The target is a DUF4160 domain-containing protein from Alphaproteobacteria, and the binder is an antibody Fv. Every structure and binding effect described here is computed, not measured.

Target: MMTTVTQIGKIKISVYADDHNPPHFHVASPEAVAIVRIRDVVVIGGDEAHAHVKVAIEWAKRHRERIALVWIEMNG

Starting design: VH: EVQLLQSGAELVRPGALVKLSCKASGFSIDDIISHWVKQRPEQGLEWFGWITAELNLIIYDPKFQGKASITADTSSNTAYLQLSSLTSEDTAVYYCAGQLFGSHKIEYWGQGTSVTVSS VL: DVLMTQTPLSLPVSLGDQASISCRSSQSLLSSNGNNRLEWYLQKPGQSPKLLIYKASNRFSGVPDRFSGSGSGTDFTLKISRVEAEDLGVYYCFQSLHLPYTFGGGTKLEIK

Structure prediction before any mutation:
């Protein structure tokens, strides 16, 4: 099960159920994907240098608590 | 065995500050949501906050913001509750309770710490 | 805040009776994952609360099968098929979907 936390144009920020340590979210667009640790918004896999991922990271830094709460709702 | 062990009873005066501890053993506090629950004498249970050290996140019931300060120290495997500006309304038993990530249930409960605010 | 209304407030029984406790929430407790975020706890005199049921109907490990939970959305029920002396105490429902999380007011199960 996946929940989209937000969408910025073509860029989706999503959280999956049954997803455990380290807690993370997914960035997906037609051009790029990444896996990002929620604790500190650090990319732990995927296309960190891609512009779509950088946009998602900037949004996530400002909304980290919202992402964390969705993660807890799904994986708590 | 897995347990949460809370600090001993407190008898304090109005206006004082108290810090309660909740030490986890058998698991890491990084693997749980640590909940805090208040129970006034002969009254029901009232949830008022939680902390997740692994997500770097603390959530309070708005009615307890400014009254309660919840923290955790991973190196000592201990969660803390600080209560400030104590009044008779703060006289209660305070429970810490643990929810393992992925379990979707609060299965571990401390024995409770009694706080008595006496004028 | 989500209001959790338990009925009855007090439930006197004889040992061996069936007991039924109702919990109603002011908002749906059905999460987007299809899980009802409703738990039942028993608090015996002088003790910490103990988990009985989670996700509305899942019996926690070690809880006797005479306890069952049912319901969805806003209406939930805890049943005890044959009450034993060890079952006496105060029962609380608890919702963990909407912050701040809230308990029901409690139902005291006691001997007639």

Binder residues carry H: or L: for the heavy or light chain and are numbered sequentially along each; unprefixed residues belong to the target.

The Fv sits on the target's C-terminal helix. From CDR-H2, H:Leu55 nestles among Pro23, Ile38, Trp71 and Ile72, while H:Leu57 and H:Trp50 cover Leu69. CDR-H3 lays H:Phe101 against Trp71 and Ile72 and hydrogen-bonds to the backbone of Asn75 and Gly76. The light chain meets Glu73 through L:Leu97. Each mutant is built on the current lead, initially this design, and replaces it only if predicted binding improves.

## Mutant 1: H:F101W and L:N33Y

H:Phe101 rests on Trp71 and Ile72, while L:Asn33 grazes Met1, Glu73 and Met74. Together the substitutions reduce predicted binding. The tryptophan adds Gly76, and the tyrosine settles against Met1, Thr3, Glu73 and Met74, hydrogen-bonding to Thr3. However, H:Leu55 loses Trp71, perhaps through crowding. Neither substitution can be blamed individually.

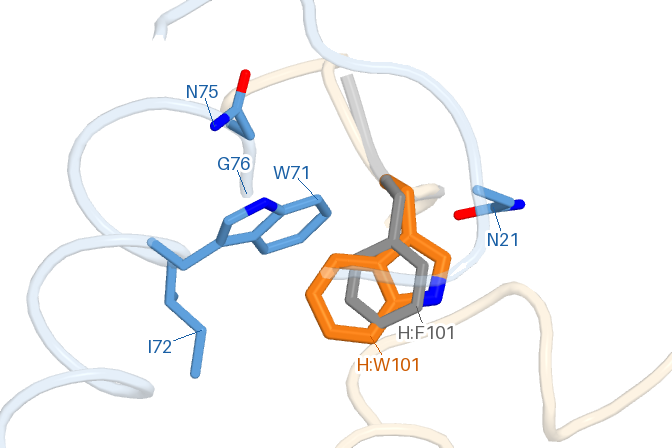
H:F101W near Trp71, Ile72 and Gly76, with the old side chain gray, the new one orange and target residues blue. In every panel, a dashed line is a polar contact in that particular model; the discussion ignores those that don't recur across predictions.

## Mutant 2: H:F101P

Proline alone now replaces the ring lying on Trp71 and Ile72. Predicted binding is reduced. The proline keeps only Trp71, and despite new hydrogen bonds elsewhere, H:Trp50 loses Leu69. It probably covers less hydrophobic surface and constrains the loop.

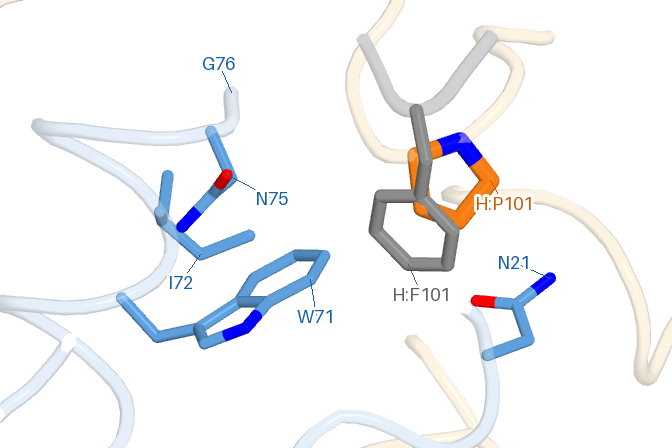
H:F101P beside Trp71 and Ile72.

## Mutant 3: H:G102L and L:L97M

H:Gly102 makes backbone hydrogen bonds with Asn75 and Gly76, and L:Leu97 leans on Glu73. The pair leaves predicted binding unchanged. The new leucine preserves those bonds and touches Asn75, while the methionine only brushes Glu73. Either both are tolerated or their effects cancel.

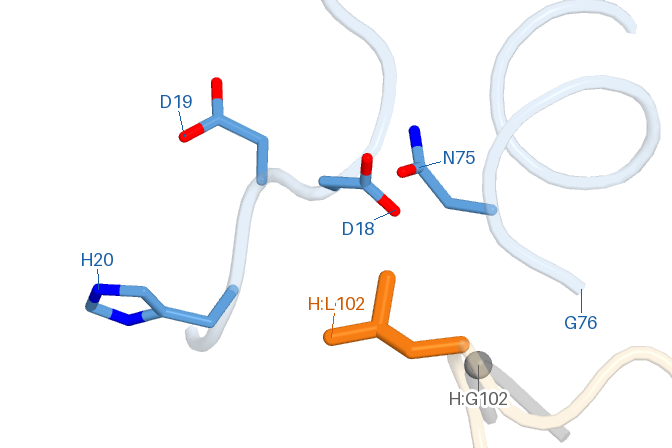
H:G102L near His20, Asn75 and Gly76.

## Mutant 4: H:N56D

H:Asn56 has a hydrogen bond to Arg64 involving the backbone. With aspartate here, predicted binding is unchanged. That bond survives and H:Glu54 gains one to Arg39, but the added charge brings no evident benefit beside these arginines.

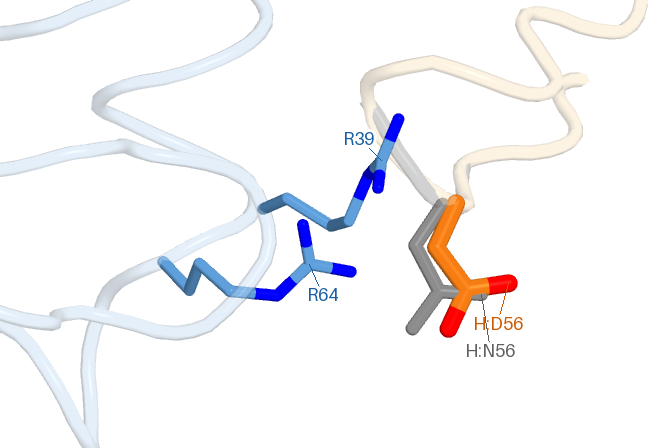
H:N56D with Arg39 and Arg64.

## Mutant 5: L:L97H

Histidine takes the place of the leucine against Glu73. Predicted binding holds steady. The imidazole hardly reaches the glutamate, suggesting the original contact contributes little.

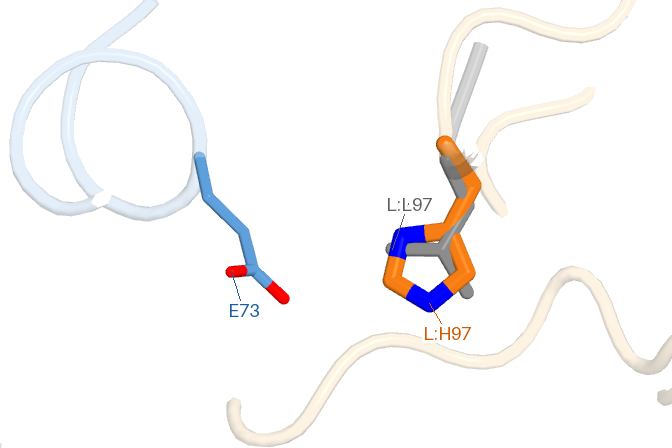
L:L97H next to Glu73.

## Mutant 6: H:H104F

H:His104 lies against Asn75 and Gly76 and hydrogen-bonds to the Gly76 backbone through both main chain and side chain. The substitution leaves predicted binding unchanged. Phenylalanine retains the packing and main-chain bond, and L:Ser32 gains a bond to Glu73. The imidazole's own bond appears dispensable.

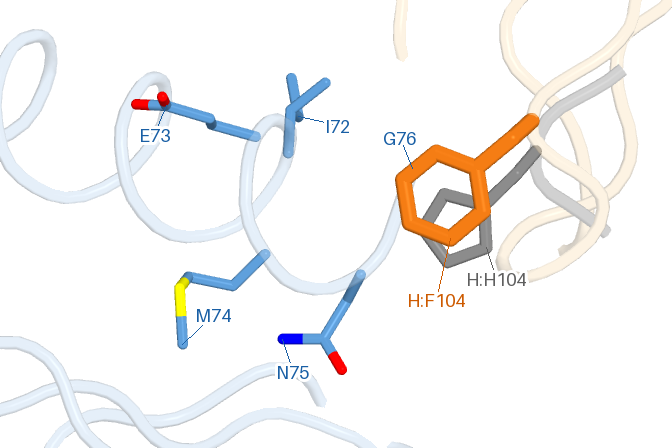
H:H104F alongside Asn75 and Gly76.

## Mutant 7: H:L57R

H:Leu57 lies along the helix at Glu65 and Leu69. Arginine is predicted to diminish binding greatly, and the complex cannot be modelled reliably. Although it could in principle pair with Glu65, a nonpolar cover for Leu69 probably matters more.

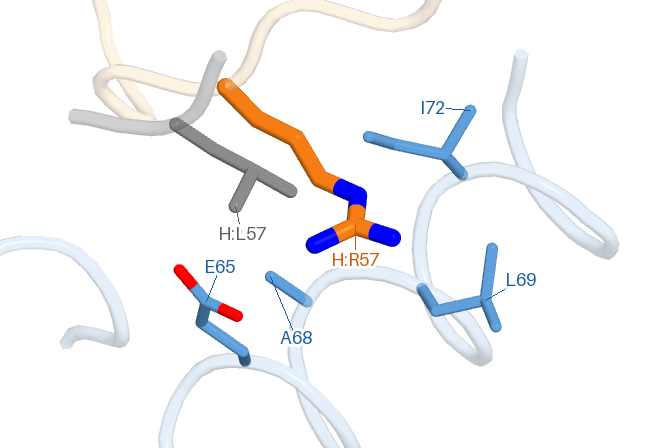
H:L57R with Glu65, Ala68, Leu69 and Ile72.

## Mutant 8: H:L55D

H:Leu55 fills the hollow formed by Pro23, Ile38, Trp71 and Ile72. With aspartate, predicted binding is sharply reduced, and no dependable pose emerges. Burying a carboxylate among these hydrophobic side chains would cost hydration with little in return.

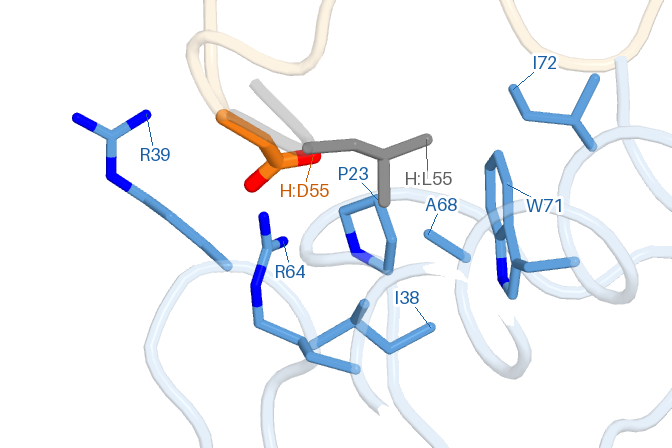
H:L55D laid onto the earlier design's pose, among Pro23, Ile38, Trp71 and Ile72.

## Mutant 9: L:L97F

The leucine touching Glu73 becomes an aromatic residue. Predicted binding is unchanged. Phenylalanine only skims the glutamate, as methionine and histidine did, so this looks like a permissive edge position.

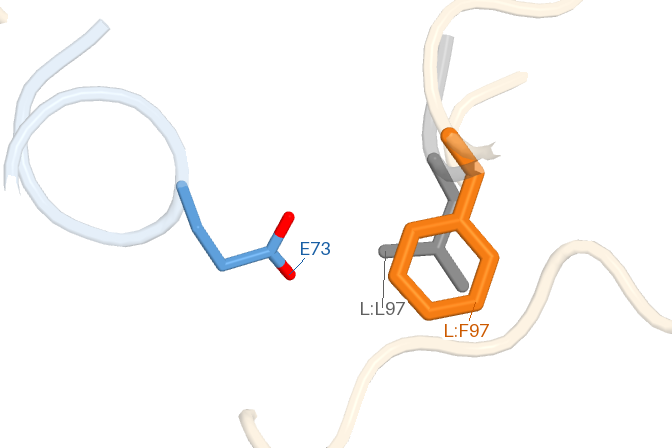
L:L97F next to Glu73.

## Mutant 10: H:Q99E

H:Gln99 contacts the terminal Gly76. Glutamate makes no real difference to predicted binding. It has no persistent target contact, and gains at Arg39 may offset the loss of H:Trp50 and H:Leu57 from Leu69.

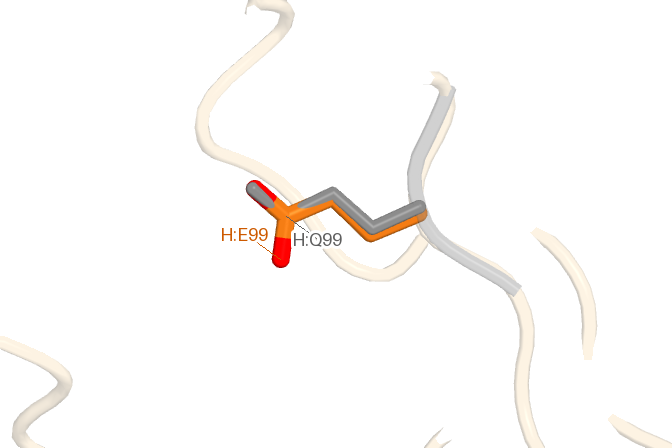
H:Q99E, with the old binder laid onto the new pose and no target residue close enough to draw.

## Mutant 11: H:I33F

H:Ile33, in CDR-H1, abuts Ile72. Phenylalanine is predicted to diminish binding. The pose becomes uncertain, so one can only suspect that the ring is too bulky beside the helix.

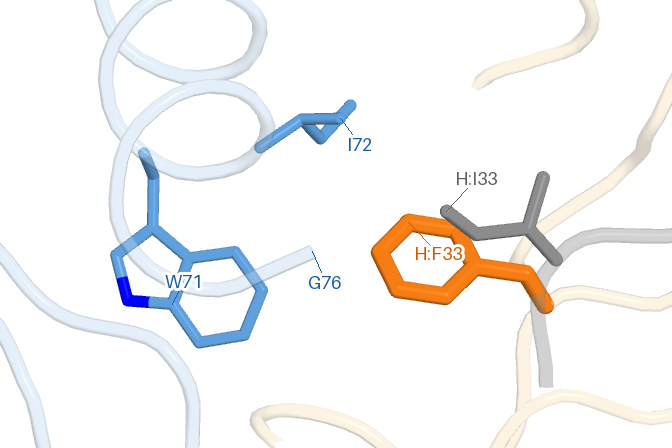
H:I33F near Trp71, Ile72 and Gly76.

## Mutant 12: H:S103Q

H:Ser103 makes only glancing contact with Gly76. Predicted binding is reduced by the substitution. Glutamine gets no closer, while neighbouring H:His104 loses its packing with Asn75 and its main-chain bond to Gly76. A larger side chain may distort this turn.

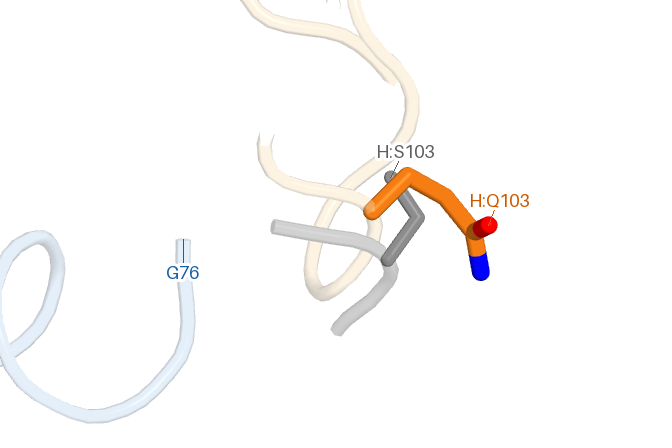
H:S103Q beside Gly76.

## Mutant 13: L:N33F

L:Asn33, in CDR-L1, lightly touches Met1, Glu73 and Met74. Phenylalanine is predicted to boost binding, and this mutant becomes the current lead. The ring lies against all three and Thr3, plausibly shielding the methionines better than a small amide can. Elsewhere, H:Leu55 gains Ala68 and H:Asn56 gains Arg39, while H:Trp50 loses Ile72. The tyrosine in mutant 1 reached the same patch, which casts suspicion on its partner, H:F101W.

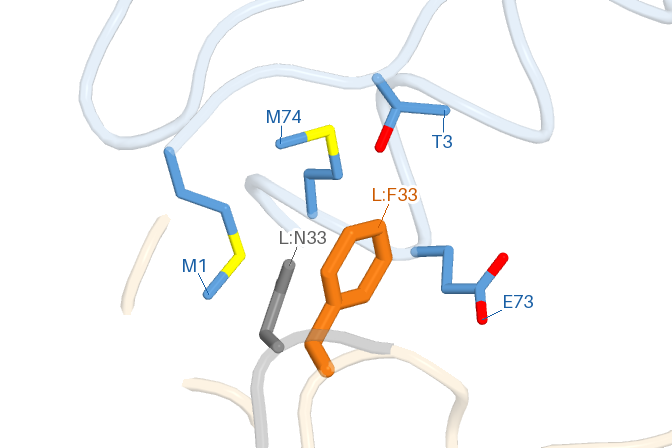
L:N33F with Met1, Thr3, Glu73 and Met74.

## Mutant 14: H:F101Y

In the current lead, H:Phe101 rests on Trp71. Adding a hydroxyl reduces predicted binding. Tyrosine keeps that contact, but H:Leu55 loses Ala68 and L:Leu99 loses Leu69. The site may accommodate neither extra length nor polarity, though the contacts do not settle this.

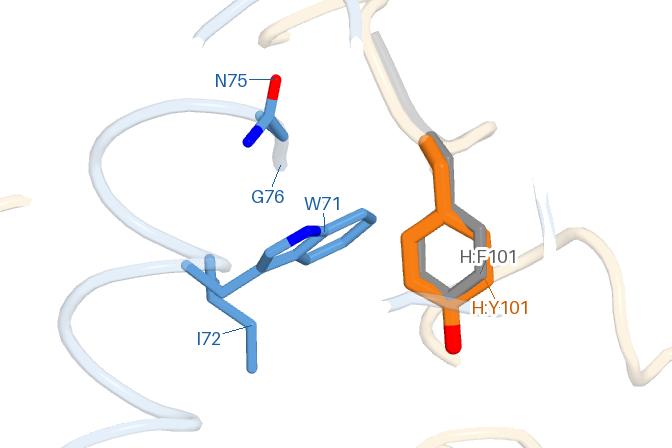
H:F101Y near Trp71, Ile72 and Asn75.

## Mutant 15: H:I59Y and H:S103G

H:Ile59 touched Leu69 at the start but now has no stable target contact, and H:Ser103 makes a backbone hydrogen bond with Gly76. Predicted binding is improved, and both substitutions join the current lead. The tyrosine makes no lasting contact, and the glycine keeps the backbone bond. H:Trp50 regains Ile72 as H:Ile33 loses it. Glycine may ease the turn that glutamine seemed to disturb, but the two contributions cannot be separated.

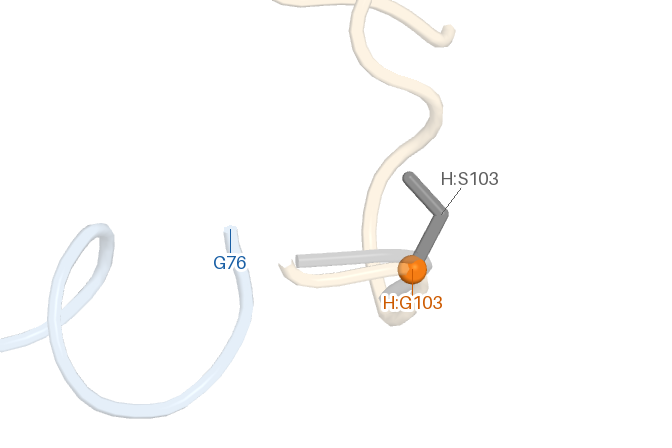
H:S103G beside Gly76.

## Mutant 16: L:S31N

L:Ser31 just reaches Glu73. Asparagine improves predicted binding and is carried into the current lead. It makes no consistent target contact, so the contacts do not explain the gain; an effect on the shape of CDR-L1 is possible.

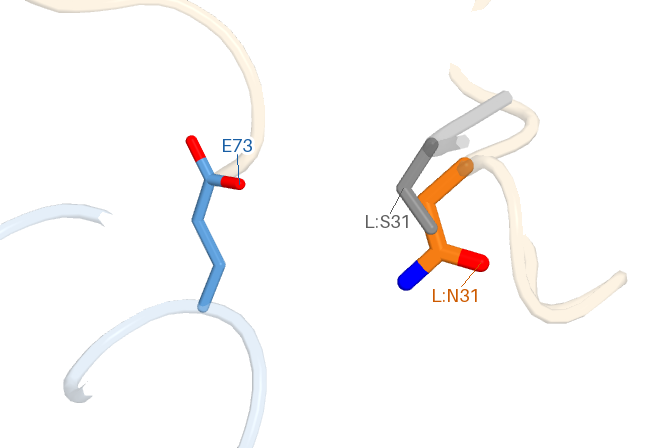
L:S31N near Glu73.

## Mutant 17: H:N56D and H:F101Y

H:Asn56 now touches Arg39 as well as bonding to Arg64, and H:Phe101 remains on Trp71. The combination is predicted to diminish binding substantially. Aspartate keeps the Arg64 bond but loses Arg39, tyrosine stays on Trp71, and H:Leu55 loses Ala68. Their earlier separate results point toward the tyrosine, though those came from different backgrounds.

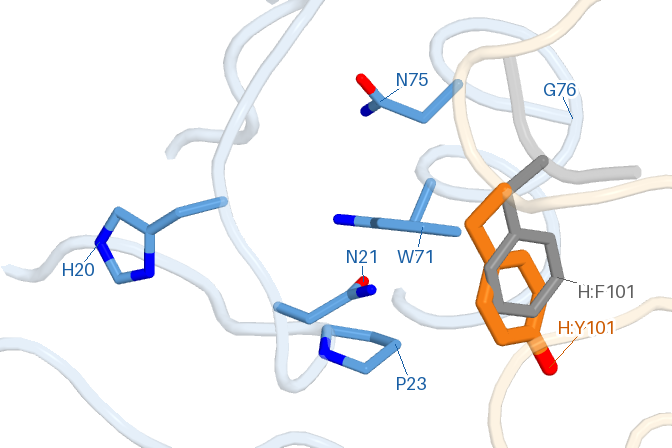
H:F101Y near His20, Pro23, Trp71 and Asn75.

## Mutant 18: H:F101Y

The phenylalanine on Trp71 is again changed to tyrosine, with H:Asn56 retained. Predicted binding is greatly reduced, so this substitution suffices for a large loss. The ring still meets Trp71, but H:Gly102 loses its backbone bond to Gly76, H:Gln99 trades packing there for a hydrogen bond, and H:Asn56 leaves Arg39. Making room for the hydroxyl may displace CDR-H3.

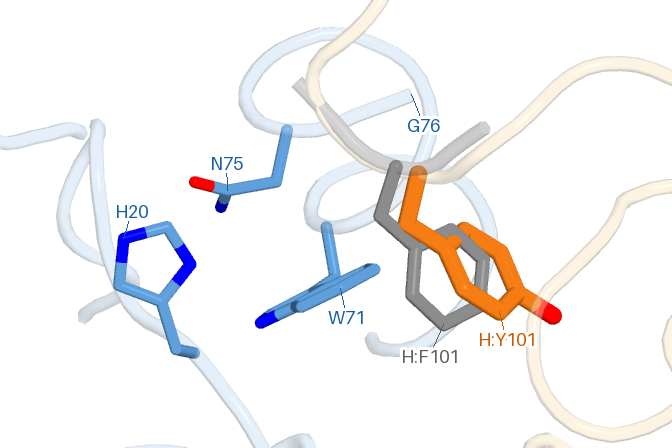
H:F101Y with His20, Trp71, Asn75 and Gly76.

## The final design

The best design is mutant 16, carrying H:I59Y, H:S103G, L:S31N and L:N33F. Its predicted binding is greatly improved over the start, and its interface is modelled with moderate confidence. In this model, H:Glu54 forms a salt bridge with Arg39, H:Ile33 touches Ile72, and L:Phe33 rests on Met1 and Met74.

Final design: VH: EVQLLQSGAELVRPGALVKLSCKASGFSIDDIISHWVKQRPEQGLEWFGWITAELNLIYYDPKFQGKASITADTSSNTAYLQLSSLTSEDTAVYYCAGQLFGGHKIEYWGQGTSVTVSS VL: DVLMTQTPLSLPVSLGDQASISCRSSQSLLNSFGNNRLEWYLQKPGQSPKLLIYKASNRFSGVPDRFSGSGSGTDFTLKISRVEAEDLGVYYCFQSLHLPYTFGGGTKLEIK

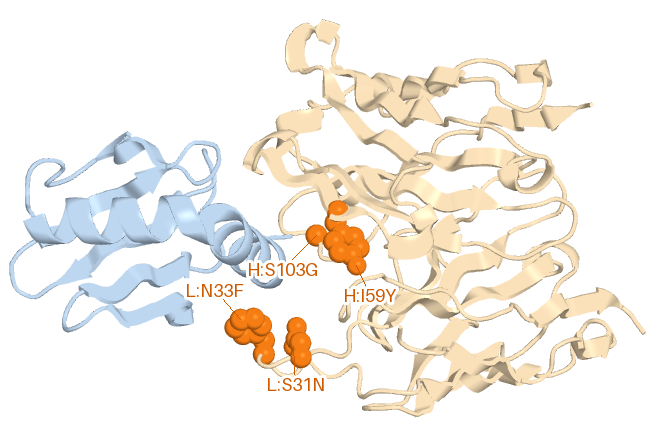
The whole final complex, with the target pale blue, the binder pale orange and side chains that differ from the start as orange spheres.

The predictions favor a hydrophobic grip on the C-terminal helix: H:Leu55 in the hollow by Pro23, Ile38, Trp71 and Ile72, H:Leu57 over Leu69, compact H:Ile33 beside Ile72, and phenylalanine at H:101 against Trp71. They also favor extending that grip to Met1 and Met74 with phenylalanine at L:33. Asn75 and Gly76 are held largely through backbone hydrogen bonds, with a small residue apparently preferred at H:103. H:Tyr59 and L:Asn31 belong to the favored design without a clear direct role, while L:97, H:99 and H:104 tolerate the changes tried. The substitutions to avoid are charged residues at H:55 or H:57, extra bulk at H:33 or H:103, and proline, tyrosine or probably tryptophan at H:101.